# Binding a helical face of a Phytophthora RxLR effector

The surface this binder covers, on an RxLR effector protein from Phytophthora, is made of helices and an adjoining loop, with nonpolar side chains lying among charged ones. The binder is an 80-residue miniprotein that meets it mainly through its second and third helices.

Target sequence: MPIGKNDFIESKMVVKLFTSRNFKVWSNYATELNKKDPETAMFAALKDVFGEKNVATMIVLGKDSWSSNSVAKKLETAQFKSWYERGQRPDDVLKNMLGVNIREIKMYPREMKIWEDYTRYDLKRKIKY

Starting binder: GLEEFKKIIKKLRKLSDEEEIQENIVLLLYAVEQFEGSDDPIVKEAYKQWVKRVAKKLKKLMKGNPEAQKLLKEIVKKVN

Every structure and every effect on binding described here comes from computation, not experiment. Each step alters the template, meaning the best design so far, and is compared with it. Residues cited with numbers up to 80 are the binder's, and those with higher numbers are the target's.

## Helix 2 and the target's C-terminal end

Step 1 pairs E23->D in helix 2 with R53->K in helix 3, and the predicted effect on binding is unfavorable. In the template, E23 lies against target K124 and Y129 and forms a salt bridge with the lysine, while R53 touches M112 and pairs with E116. The variant cannot be placed reliably on the target. Both charges are preserved, so reach or shape may matter, though neither replacement can be blamed alone.

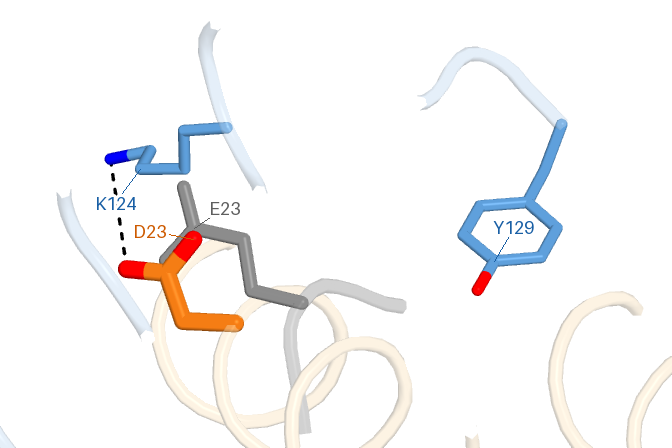
E23->D beside target K124 and Y129, with the old side chain gray, the new one orange and target residues blue. Throughout, dashed lines are the polar contacts of just the one model drawn; a bond that most other predictions lack is treated as absent in the text.

With E23->F in place in step 2, the binder is predicted to engage the target worse than the template does. No dependable bound structure emerges. Phenylalanine offers a broad nonpolar surface but cannot pair with the charge of K124, a plausible reason for the loss.

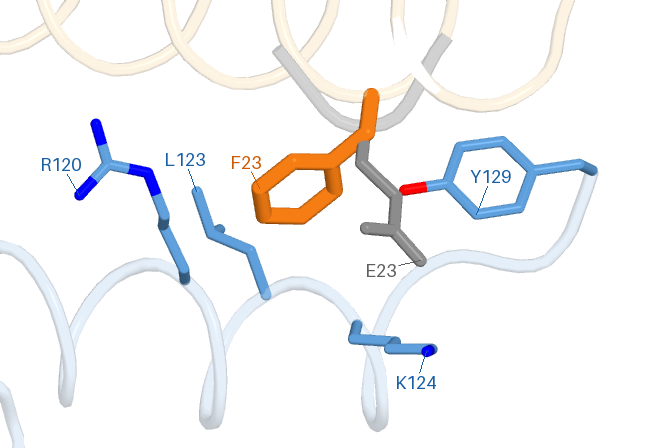
E23->F with target R120, L123, K124 and Y129.

In step 3, V26->N is expected to leave the binder holding the target far more tightly. This helix 2 asparagine rests against L123, I127 and Y129, just as valine did, and binder Y30 gains a contact with target P90. A small shift in seating may contribute, but the contacts do not explain so large a gain. The variant becomes the template.

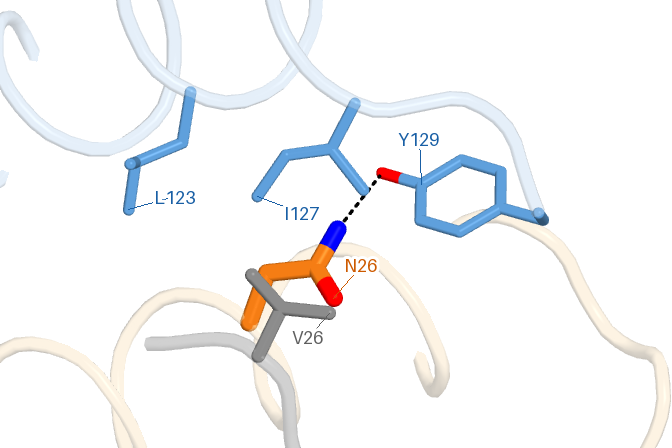
V26->N with target L123, I127 and Y129.

Step 4 brings us to E23->W with V54->N. Together they are predicted to hurt binding badly. Tryptophan removes the charge that paired with K124, while V54, in helix 3, only grazed E116. The variant's placement is uncertain, and the two effects cannot be separated.

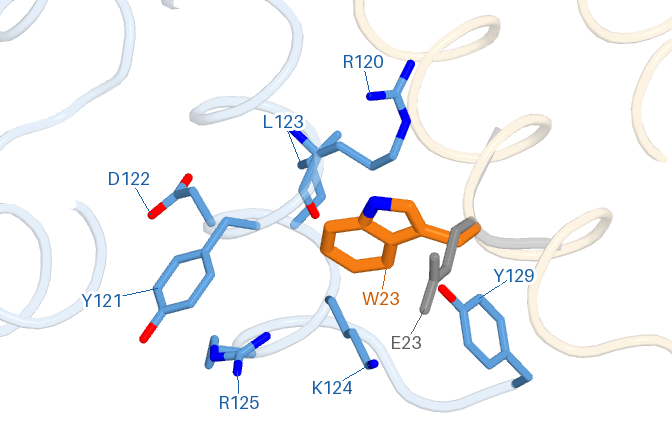
E23->W, laid onto the template's pose, with target residues including R120, L123, K124 and Y129.

Applied to the template in step 5, Y30->F is predicted to be highly detrimental to binding. Both rings sit on helix 2 against P90, T119 and L123, so the contacts leave the loss unexplained. The only chemical difference is tyrosine's hydroxyl, which may suit these partly polar surroundings.

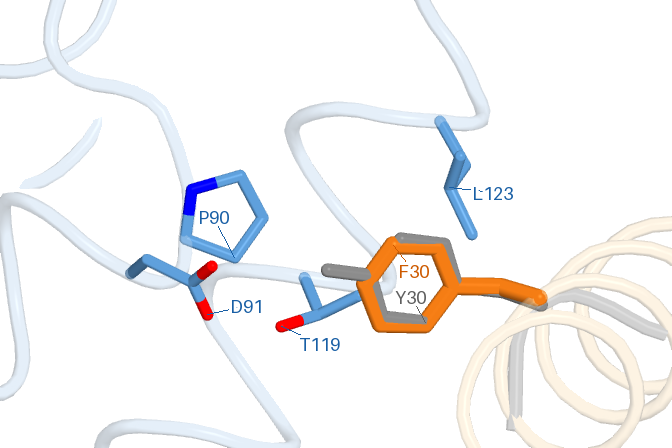
Y30->F with target P90, D91, T119 and L123.

## Helix 3, the target loop and the W115 patch

In step 6, the binder bearing I42->V and R53->M falls far below the template in predicted binding. I42 lay against R103 in the target loop, and R53 touched M112 and paired with E116. The variant has no trustworthy placement. Losing that salt bridge is a reasonable suspect, but the shorter side chain at 42 could also contribute.

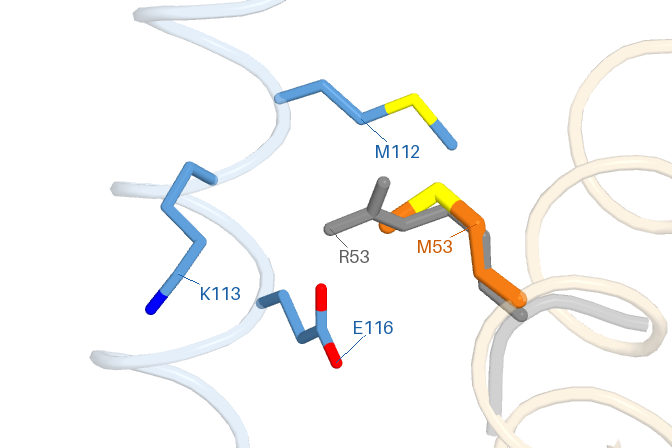
R53->M with target M112, K113 and E116.

For step 7, V54->R with K57->E, the predicted effect is strongly unfavorable. V54 only brushed E116, and K57 sat near the similarly positive R120. On paper both replacements offer complementary charges, yet no reliable complex results. Matching neighboring charges is evidently no guarantee of a better fit.

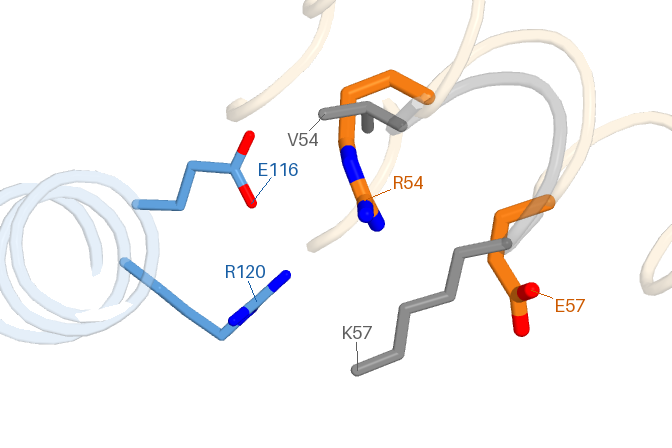
V54->R and K57->E with target E116 and R120.

With V43->E in step 8, the binder is predicted to engage the target better than the template does. Glutamate keeps valine's contact with I102, presumably through its methylene groups. Elsewhere, binder L27 picks up R120, A46 picks up I102, and W50 reaches M112 as R53 lets go of it. The benefit may lie in this rearrangement, and E43 joins N26 in the template.

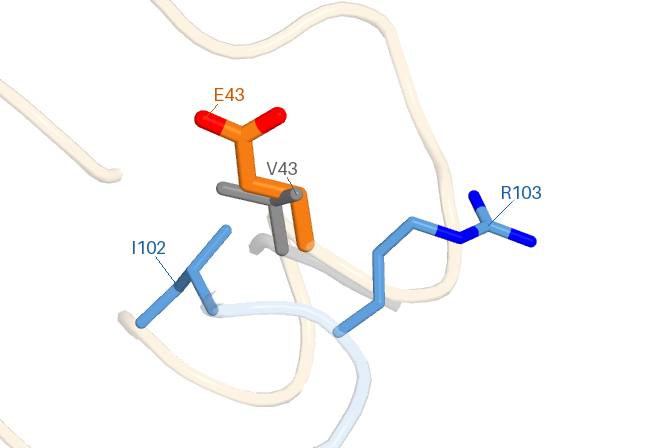
V43->E with target I102 and R103.

In step 9, I42->K and W50->L are expected to tighten binding. K42 still leans on R103 despite their like charges. L50 keeps W115 and E116 but gives up tryptophan's contacts with M112 and T119 and its hydrogen bond to E116. Meanwhile, binder E45 gains a salt bridge with K106, R53 regains M112, L27 trades E116 for L123, and Y30 loses P90. A smaller residue at 50 may let the helices settle differently, though neither replacement is tested alone. Both enter the template.

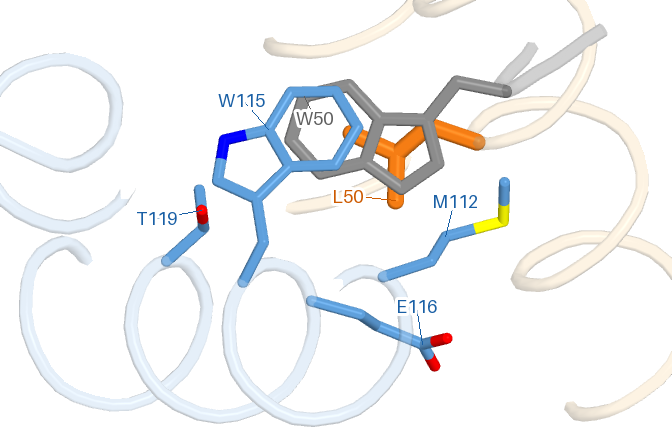
W50->L with target M112, W115, E116 and T119.

Consider K42->L in step 10. It makes little difference to predicted binding. Leucine keeps the contact with R103 and removes the like charge, which suggests that any repulsion costs little. The template keeps K42.

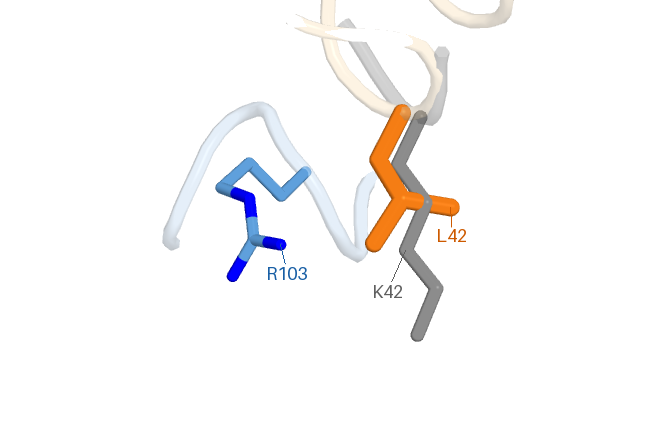
K42->L with target R103.

Applied in step 11, E45->S is predicted to be roughly neutral. The salt bridge with K106 gives way to a glancing contact. Water competes for charged groups, which may explain why this pair seems to add so little. E45 stays.

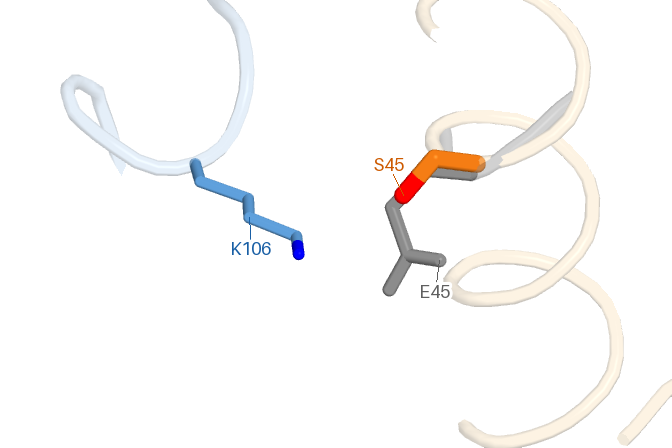
E45->S with target K106.

The binder bearing K42->R, in step 12, is predicted to perform much like the template. Arginine also rests on R103. Since lysine, leucine and arginine fare alike, charge seems unimportant at this position. The template is unchanged.

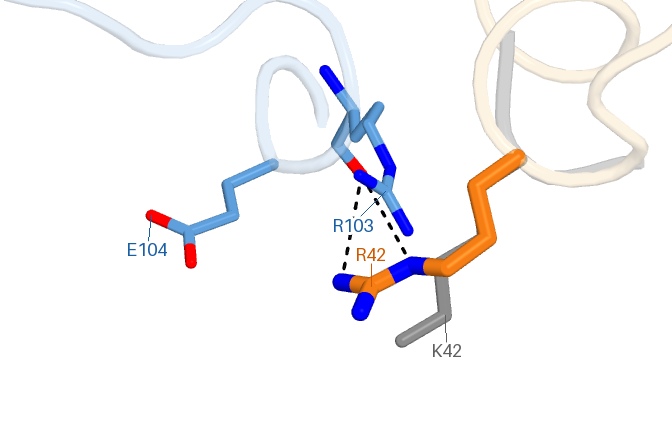
K42->R with target R103 and E104.

## Across both binder helices

For E23->Y in step 13, the computed effect on binding is strongly unfavorable. The template's E23 touches K124 and pairs with its charge, whereas the variant cannot be positioned with confidence. As with phenylalanine, a neutral ring appears to be a poor substitute for the carboxylate.

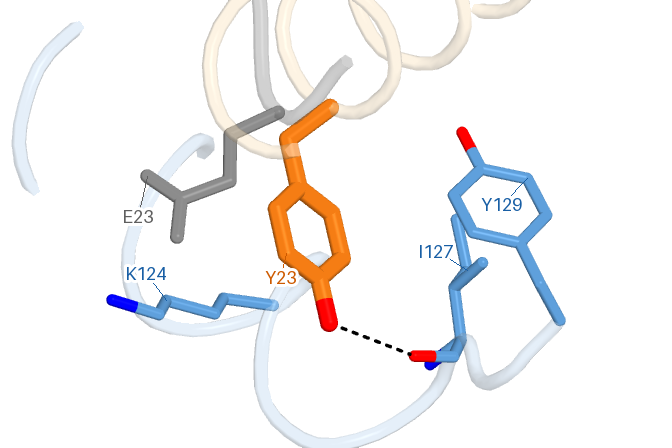
E23->Y with target K124, I127 and Y129.

With E19->D and L50->G in step 14, the modelled binder engages the target far worse. E19, on helix 2, made a second salt bridge with K124, and L50 lay against W115 and E116. Aspartate shortens the reach, while glycine removes a side chain and tends to destabilize helices. Either could be responsible, and no reliable complex is available to inspect.

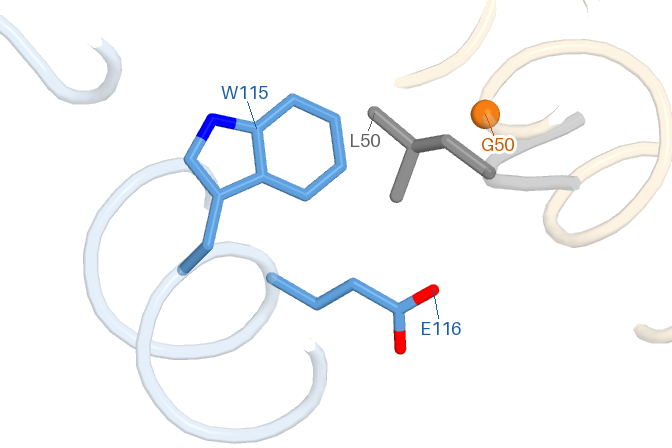
L50->G with target W115 and E116.

In step 15, E23->M and L27->E are expected to leave binding much weaker. Methionine cannot keep the salt bridge with K124, and glutamate puts a charge where leucine nestled among T119, R120 and L123. Both are plausible costs, but the new contacts are uncertain.

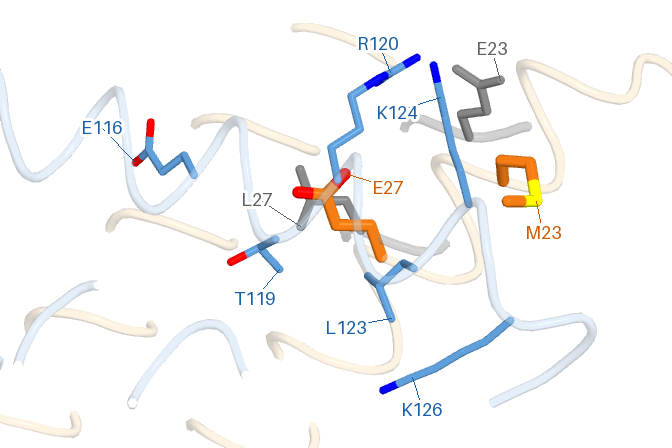
L27->E and E23->M with target residues including T119, R120, L123 and K124.

Now take A31->S with E43->V, in step 16. Predicted binding hardly changes. Position 31, on helix 2, makes no lasting target contact either way. Valine keeps I102 and removes a negative charge near target D91, while binder A46, R53 and V54 gain contacts with W115, K113 and E116, respectively. Glutamate's earlier advantage may depend on its neighbors, although the accompanying serine clouds the comparison. Neither replacement is kept.

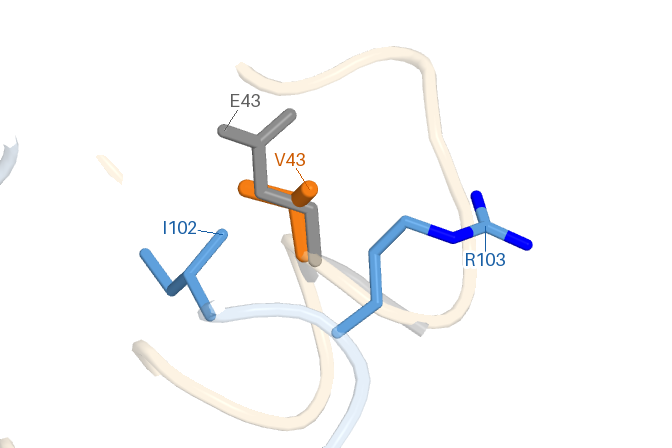
E43->V with target I102 and R103.

## The whole interface

The best design carries V26->N, I42->K, E43 in place of V43, and W50->L, and its predicted binding is far better than the starting binder's.

Its sequence: GLEEFKKIIKKLRKLSDEEEIQENINLLLYAVEQFEGSDDPKEKEAYKQLVKRVAKKLKKLMKGNPEAQKLLKEIVKKVN

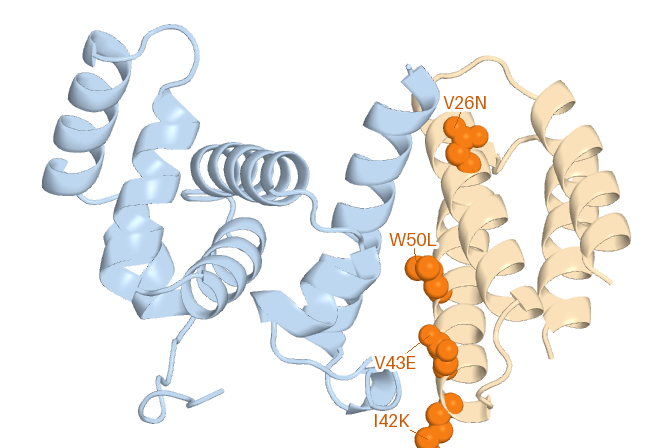
The final complex, with the target pale blue, the binder pale orange and side chains that differ from the start as orange spheres.

On helix 2, the predictions favor glutamate at 23 facing target K124, asparagine over valine at 26 beside I127, and tyrosine over phenylalanine at 30 against T119 and L123. On helix 3, they favor a design with leucine at 50 against W115. That preference, like those for E19 near K124, nonpolar L27 near L123 and R53 opposite E116, rests only on paired replacements.

The loop-facing positions 42, 43 and 45 appear more forgiving, accepting charged or uncharged side chains. The predictions argue most directly against aromatic rings at 23 and losing the hydroxyl at 30, and more tentatively against a charge at 27, glycine at 50, replacing R53, or combining arginine at 54 with glutamate at 57.